Reshaping an antibody against Francisella ThiS

Our target is ThiS from Francisella, a small sulfur-carrier protein of thiamine biosynthesis. The site combines strands and loops, a short helix, and the tail of the chain.

Here is the target: MRILFNEKELSFDNSLTITDLLKSQNFEYPCFAVMLNNSFIAKRSYSEVFLKNNDVVVTVQPMQGG

And here is the starting antibody Fv: VH: EVQLVESGGGLVQPGGSLRLSCAASGFTLSNYAMDWVRQAPGKGLEWVADVMSFIDVDIYNQRFKGRFTLSVDRSKNTLYLQMNSLRAEDTAVYYCARKSEGSTASAYWGQGTLVTVSS VL: DIQMTQSPSSLSASVGDRVTITCKASQDVLDDLAWYQQKPGKAPKLLIYSASSLQTGVPSRFSGSGSGTDFTLTISSLQPEDFATYYCQQDDPVDPTFGQGTKVEIK

Co-folded model of the target and the binder:
Amino acid sequence: MRILFNEKELSFDNSLTITDLLKSQNFEYPCFAVMLNNSFIAKRSYSEVFLKNNDVVVTVQPMQGG
Amino acid sequence: EVQLVESGGGLVQPGGSLRLSCAASGFTLSNYAMDWVRQAPGKGLEWVADVMSFIDVDIYNQRFKGRFTLSVDRSKNTLYLQMNSLRAEDTAVYYCARKSEGSTASAYWGQGTLVTVSS
Amino acid sequence: DIQMTQSPSSLSASVGDRVTITCKASQDVLDDLAWYQQKPGKAPKLLIYSASSLQTGVPSRFSGSGSGTDFTLTISSLQPEDFATYYCQQDDPVDPTFGQGTKVEIK
């Protein structure tokens, strides 16, 4: 399975959730949102949403640069 | 000092349009997540929309079904809410808010602008 | 879709009283919960973020607790300036929703 995470291509042998992806990338959670294929996923859903081949995942913070 | 000043409210007939403004000072608006929140007279608070213009993302409360549109003028450091096809139930004070740097809570608020939709 | 239900809808209290307001979420909202104070004719003021963190400049008599679905705002010793309406909000940026409010009145 191949996905795009913050413009970086990642490959995985198994299906994984958004939670699993973020953990695999050592992503500590400041207050932010995740977009999956241009749709926002609420934080409470990260552990229940499974990624598919060619999914695009973007992490978002409530502010940038400051 | 962070300040938010809403304007553009007023009396409008049903089916009409208004554009609300939120002029920001003390920070660069496009670097922060911003909110619109409304409050009907004597009622509670209702979230309208979020904007994160630093990644070109807008999120809308689906109750408004595309009648409301966000935009940002970076040169004026101003957030806009375009409201179309207005209904009596859209009568409310509309607040602009900015989220805090370390959380998703809205730490800074304007004083609001009143929109009255009435024939 | 997340419904936030506050209890009570209103209360009467005296200066110096301990006041407790509850907020229940219809689904697990983790710790993404804020508390706001609003006085008539004024904008809301942030009191508590992330369920239990005190916003800068807010008096320490305000405290928040809870996680998941059950949250509490406590005012340990009510002051004259604390008579207001209080709102909880689950504040996930995707779908923020407010409680209906709790009005705290002088007895």
């Amino acid at each position: 399975m191949r996905i795009l995470f913050n413009e970086k291509e990642l490959s995985f042998d198994n299906s994984l959730t958004i939670t699993d992806l973020l953990k695999s990338q050592n992503f500590e959670y400041p207050c932010f949102a995740v977009m999956l294929n241009n749709s926002f996923i609420a934080k409470r859903s990260y552990s229940e949403v499974f990624l598919k081949n060619n999914d695009v995942v973007v992490t978002v913070q409530p502010m940038q640069g400051g | 000092e962070v300040q938010l000043v809403e304007s553009g409210g007023g009396l409008v007939q049903p089916g009409g349009s208004l554009r609300l403004s939120c002029a920001a000072s003390g920070f660069t608006l496009s670097n922060y997540a911003m909110d619109w929140v409304r409050q009907a007279p004597g009622k509670g608070l209702e979230w309208v929309a979020d904007v994160m213009s630093f990644i070109d993302v807008d999120i809308y409360n689906q109750r408004f079904k595309g009648r409301f549109t966000l935009s940002v003028d970076r040169s004026k450091n101003t957030l806009y809410l375009q409201m179309n096809s207005l209904r009596a139930e859209d009568t409310a004070v509309y607040y602009c808010a900015r989220k805090s740097e370390g959380s998703t809570a809205s730490a800074y608020w304007g004083q609001g602008t009143l929109v009255t939709v009435s024939s | 879709d997340i419904q936030m239900t506050q209890s009570p809808s209103s209360l009467s209290a005296s200066v110096g009283d301990r006041v407790t307001i509850t907020c229940k979420a219809s689904q697990d909202v983790l710790d993404d919960l804020a508390w706001y104070q609003q006085k008539p004719g004024k904008a809301p003021k942030l009191l508590i973020y992330s369920a239990s963190s005190l916003q800068t400049g807010v008096p320490s008599r305000f405290s928040g607790s809870g996680s998941g679905t059950d949250f509490t705002l406590t005012i340990s010793s009510l002051q004259p300036e604390d008579f207001a309406t209080y709102y909880c909000q689950q504040d996930d940026p995707v779908d923020p929703t407010f409680g209906q409010g709790t009005k705290v009145e002088i007895k």

Numbering runs sequentially along each chain. Antibody residues are marked heavy or light, and the rest belong to the target. All structures and binding effects you will meet are computed, and however plausible, none has been measured.

At the outset, the heavy chain lies against M35, F40, V60 and the tail from P62 to Q64. The light chain shares F40 and reaches A42 and the helix residues K43 and R44. We compare each mutant with the incumbent, the best design so far.

The mutant bearing heavy I59F and light L30V is predicted to stick to the target less well than the starting design. Heavy I59, in CDR-H2, rested on F40, and light L30, in CDR-L1, on K43. One side chain grows and the other shrinks, but with no reliable pose for the mutant, we cannot say which matters.

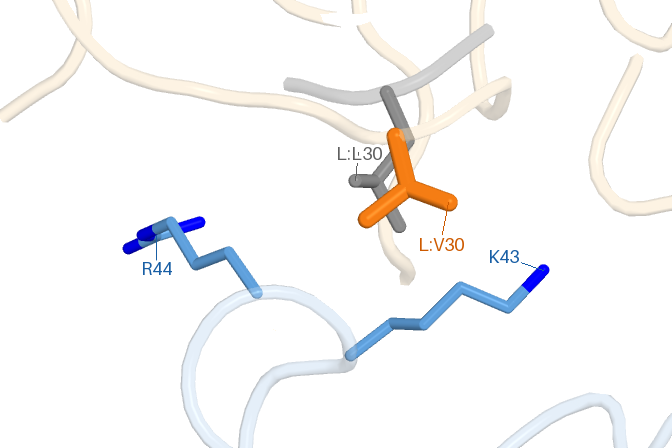
Light L30V beside K43 and R44, with the old side chain gray, the new one orange and target residues blue. Only one of the repeated predictions is pictured each time, with dashes for its possible hydrogen bonds; the text counts only contacts that most of the models share.

Heavy T104F, in CDR-H3, is computed to be favorable. The threonine only grazed C31 and K43, whereas the phenylalanine lies against C31, F32, A33, Q61 and P62. Light P93 also comes to rest on target A33. The broad ring seems to cover a largely nonpolar patch that threonine left open. This mutant becomes the incumbent.

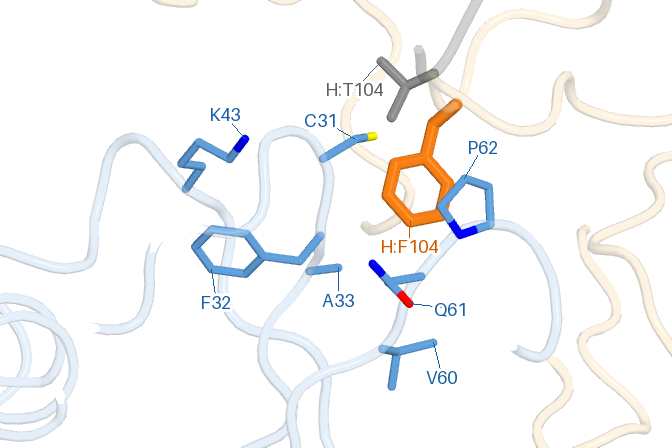
Heavy T104F with target C31, F32, A33, K43, V60, Q61 and P62.

Heavy K99N with heavy G102N comes out about equivalent in predicted binding. In CDR-H3, heavy K99 merely brushed P62, while the asparagine presses against it and hydrogen-bonds to its backbone. However, heavy A33 loses its packing on P62, so gain and loss may cancel. Heavy 102 stays marginal to C31 and P62, and we keep the incumbent.

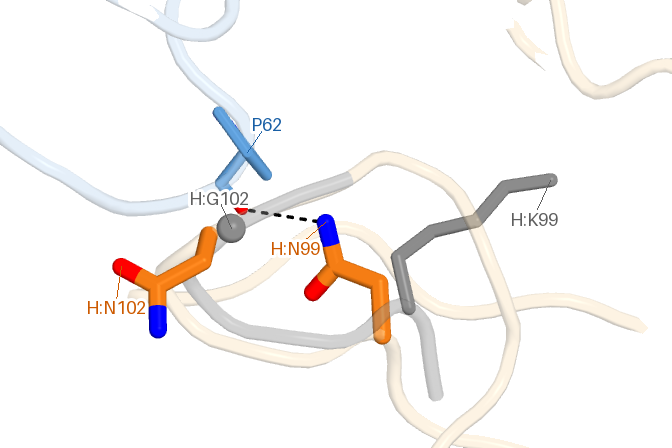
Heavy G102N and K99N near P62.

Swapping in heavy F54S and heavy F104V is expected to leave a weaker binder. At heavy 54, in CDR-H2, serine keeps Q64 but gives up M63. At heavy 104, valine retains only F32. Neighbors pick up F32 and K43 while losing contacts with P62 and M35. Both swaps remove an aromatic ring, and either could be costly.

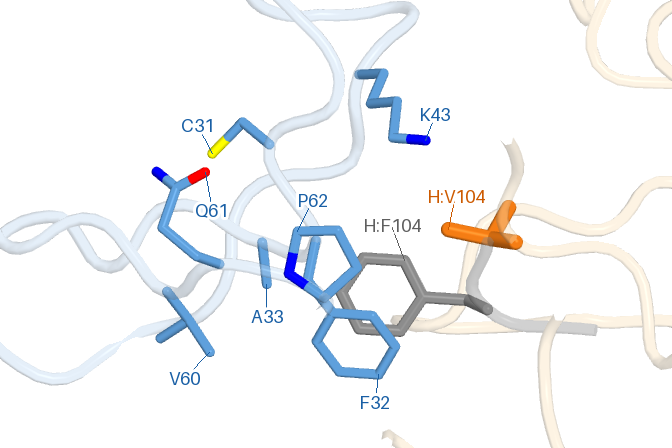
Heavy F104V with target C31, F32, A33, K43, V60, Q61 and P62.

Following heavy F104K and light D95S, modelled binding is far weaker. This pair replaces the ring on the nonpolar patch with a charged chain and removes the acid in CDR-L3 that paired with R44. Both plausibly hurt, but no trustworthy pose emerges to tell us more.

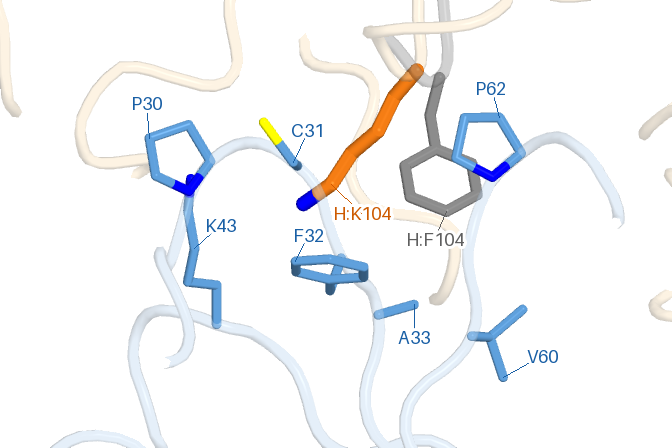
Heavy F104K with target P30, C31, F32, A33, K43, V60 and P62.

The mutant carrying heavy F104L and light P93W is predicted to hold the target far less well than the incumbent. Leucine makes no lasting contact where phenylalanine covered the patch. The tryptophan, in CDR-L3, extends from target A33 to F40 and P62, and light D92 gains a salt bridge to R44. Those additions do not rescue the pair, and the bulky tryptophan might even be displacing its neighbors.

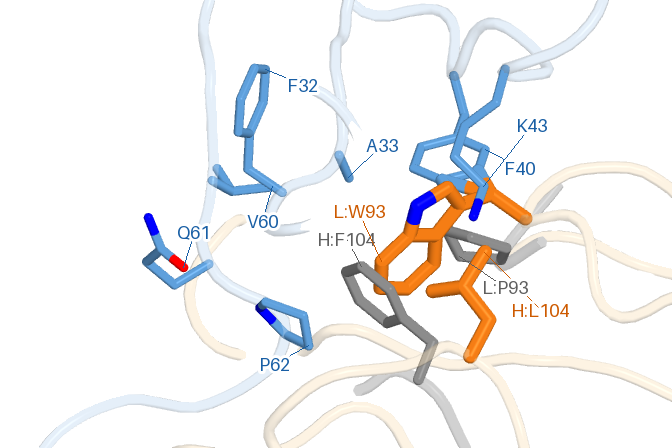
Heavy F104L and light P93W with target F32, A33, F40, K43, V60, Q61 and P62.

Light L30W has essentially no computed effect. Tryptophan keeps the leucine's contact with K43 and also reaches Y46. There is room for a large side chain here, but no apparent reward, so leucine stays.

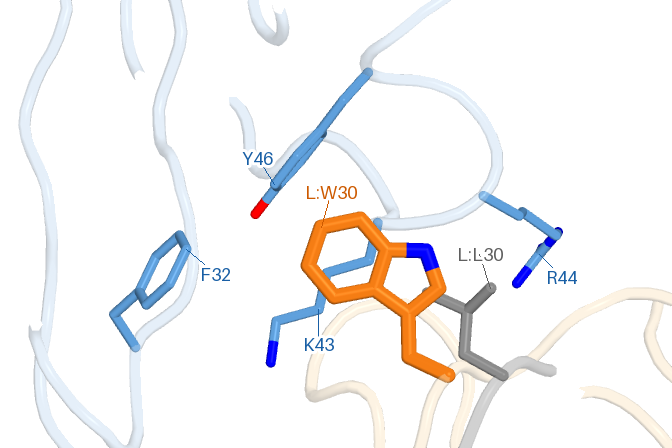
Light L30W with target F32, K43, R44 and Y46.

Set against the incumbent, heavy S103A is about level in predicted binding. Serine and alanine alike only skim C31 and P62, suggesting that this CDR-H3 hydroxyl contributes little. We keep the serine.

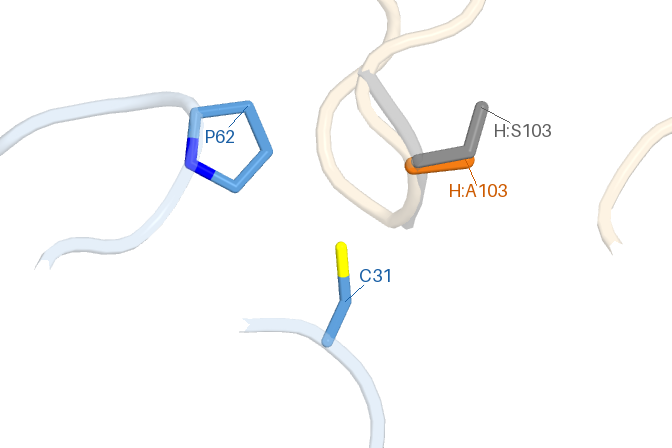
Heavy S103A near C31 and P62.

Swapping in light P93N should, by the prediction, weaken binding. Asparagine keeps the proline's contact with target A33 and adds F40, while light Q27 and light D92 form new polar links to R44. So why the loss? The added contacts don't explain it, though burying a polar amide against nonpolar side chains may carry a cost.

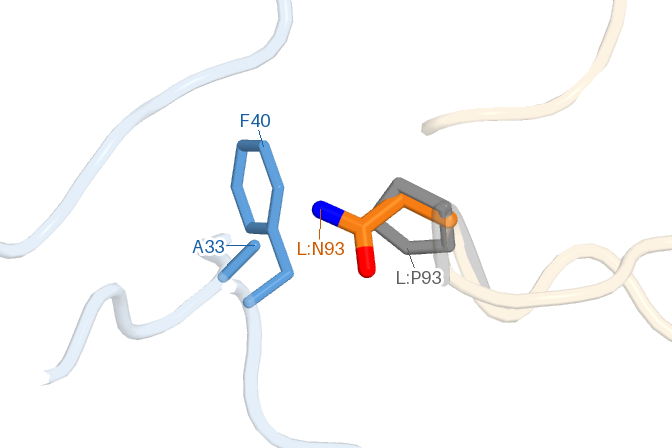
Light P93N with target A33 and F40.

After heavy N31L, the antibody is expected to bind about as strongly as before. This CDR-H1 position hydrogen-bonds to Q64 backbone to backbone, a link that survives the swap. Leucine adds packing on Q64 without evident benefit, and the incumbent stands.

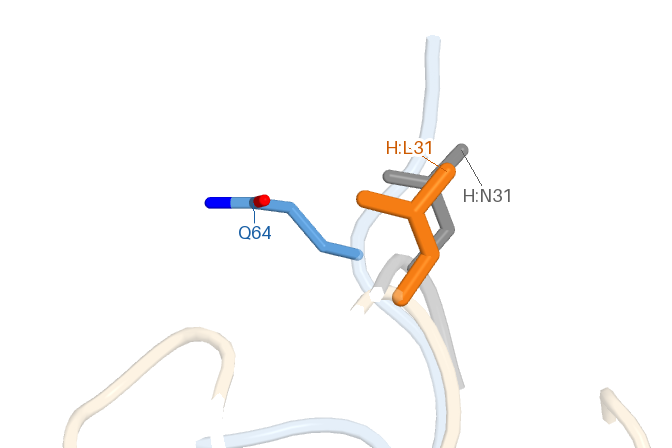
Heavy N31L beside Q64.

With heavy A33W and light P93D, the predicted grip on the target is poorer. The CDR-H1 tryptophan keeps the backbone bond to P62 but trades packing there for F40 and V60. The aspartate leaves target A33 and only grazes A42 and R44. Light Q27 gains a hydrogen bond to R44, but light D92 and V94 lose A42, and light D95 loses its salt bridge. CDR-L3 appears unsettled, and either swap could be responsible.

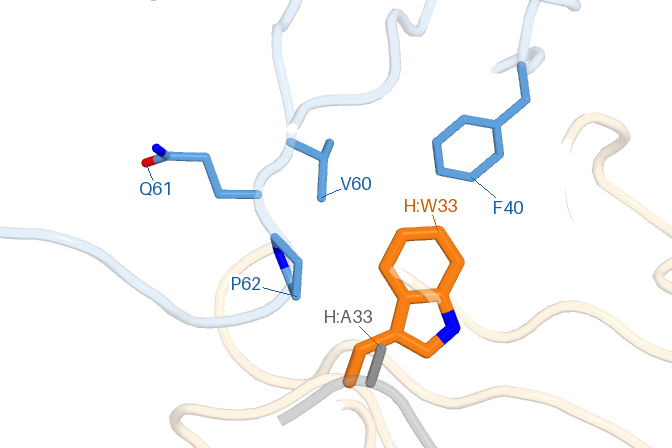
Heavy A33W with F40, V60, Q61 and P62.

Light P93I is favorable in the computed comparison. Isoleucine holds on to target A33 and adds F40. These are the very residues asparagine reached, with the opposite result, which suggests that this spot prefers hydrocarbon to an amide. We carry the swap forward alongside heavy T104F.

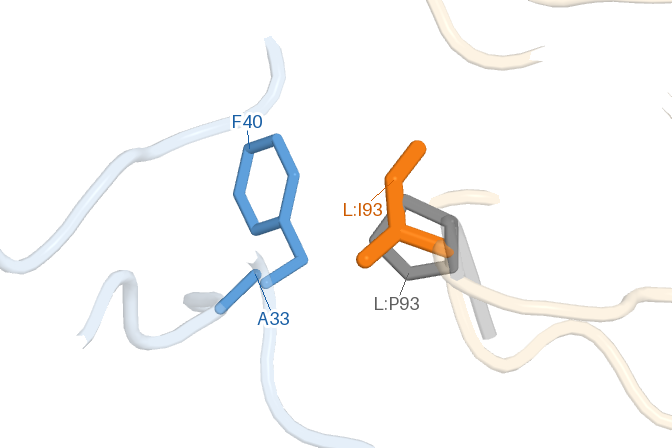
Light P93I with target A33 and F40.

Light D92E and the incumbent are roughly equivalent in modelled binding. The CDR-L3 aspartate sat on A42 and hydrogen-bonded to the K43 backbone. The longer glutamate pairs with R44 instead, as does light Q27 through a hydrogen bond. Meanwhile light D95 loses R44, and light V94 loses I41 and A42. This looks like an even trade, and aspartate stays.

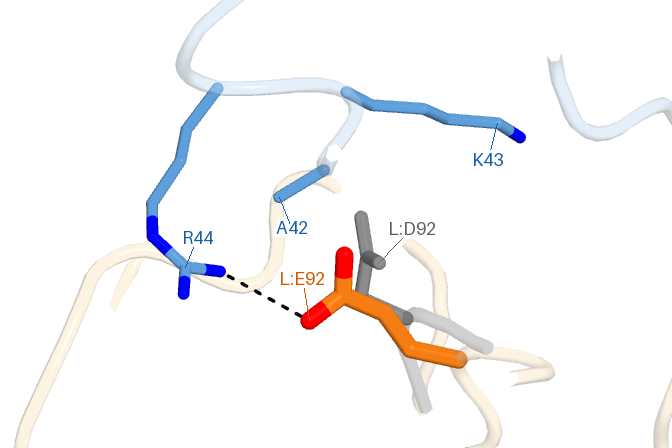
Light D92E with A42, K43 and R44.

Swapping in heavy F54Y and light D32L is predicted to make a stronger binder. Tyrosine preserves the ring's packing on M63 and Q64 and adds hydrogen bonding to the backbone of Q61 and P62, presumably through its hydroxyl. In CDR-L1, leucine replaces a salt bridge to K43 with packing, which lysine's long hydrocarbon stem can support. We cannot divide the credit, and both swaps enter the incumbent.

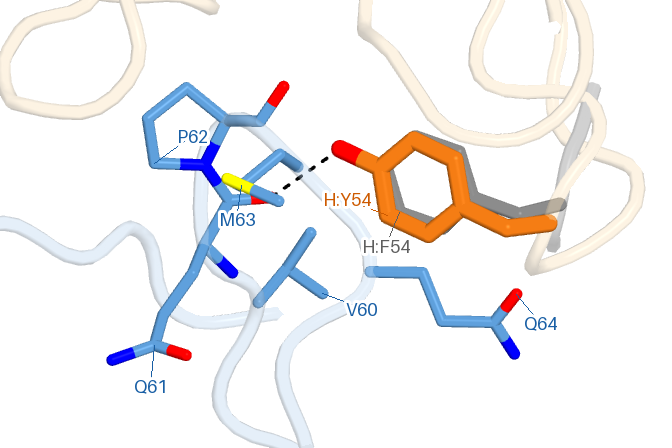
Heavy F54Y with V60, Q61, P62, M63 and Q64.

Following light D92A, computed binding is much weaker. Alanine makes no stable contact, so the hold on A42 and the K43 backbone is gone, and light V94 again loses I41 and A42. Glutamate had a salt bridge to offer in exchange, while alanine has nothing, which may explain the difference.

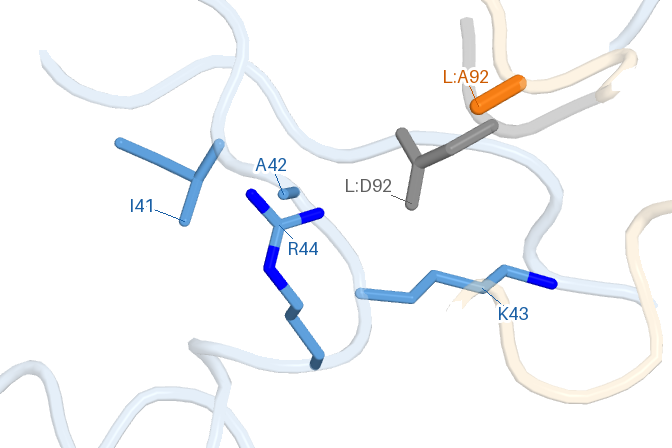
Light D92A with I41, A42, K43 and R44.

The best design overall therefore carries heavy F54Y and T104F with light D32L and P93I. Its predicted binding is far better than that of the start, and its interface is modelled with confidence.

Here is its sequence: VH: EVQLVESGGGLVQPGGSLRLSCAASGFTLSNYAMDWVRQAPGKGLEWVADVMSYIDVDIYNQRFKGRFTLSVDRSKNTLYLQMNSLRAEDTAVYYCARKSEGSFASAYWGQGTLVTVSS VL: DIQMTQSPSSLSASVGDRVTITCKASQDVLDLLAWYQQKPGKAPKLLIYSASSLQTGVPSRFSGSGSGTDFTLTISSLQPEDFATYYCQQDDIVDPTFGQGTKVEIK

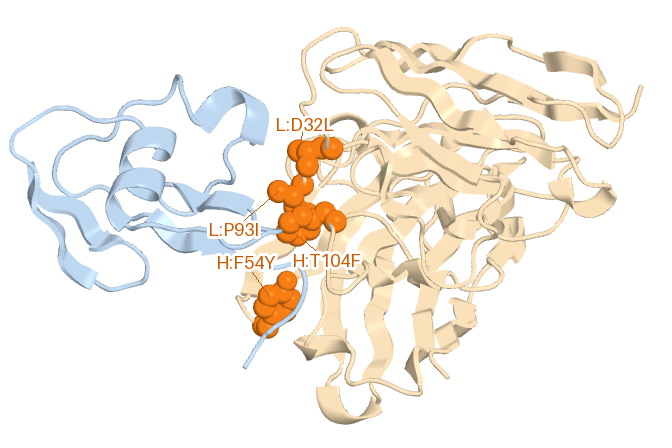
The final complex, with the target pale blue, the antibody pale orange and the changed side chains as orange spheres.

So what does this target want? The predictions favor phenylalanine at heavy 104, over the patch around target F32, A33 and P62, and isoleucine at light 93, against target A33 and F40. They favor tyrosine at heavy 54 along the tail, together with leucine at light 32 on K43. They also favor an acid at light 92, to engage the K43 backbone or R44. Supporting these are nonpolar heavy 52, 55, 57 and 59 over M35, F40 and V60, backbone bonds from heavy 31 and 33 to the tail, and light D95 paired with R44.

The predictions argue against asparagine at light 93 and, strongly, alanine at light 92. Smaller or charged residues at heavy 104, and tryptophan or aspartate at light 93, are also suspect, though each was tried only alongside another swap. Extra bulk at light 30 or heavy 31 buys no predicted gain. What seems to count is matching each side chain's chemistry to the surface beneath it.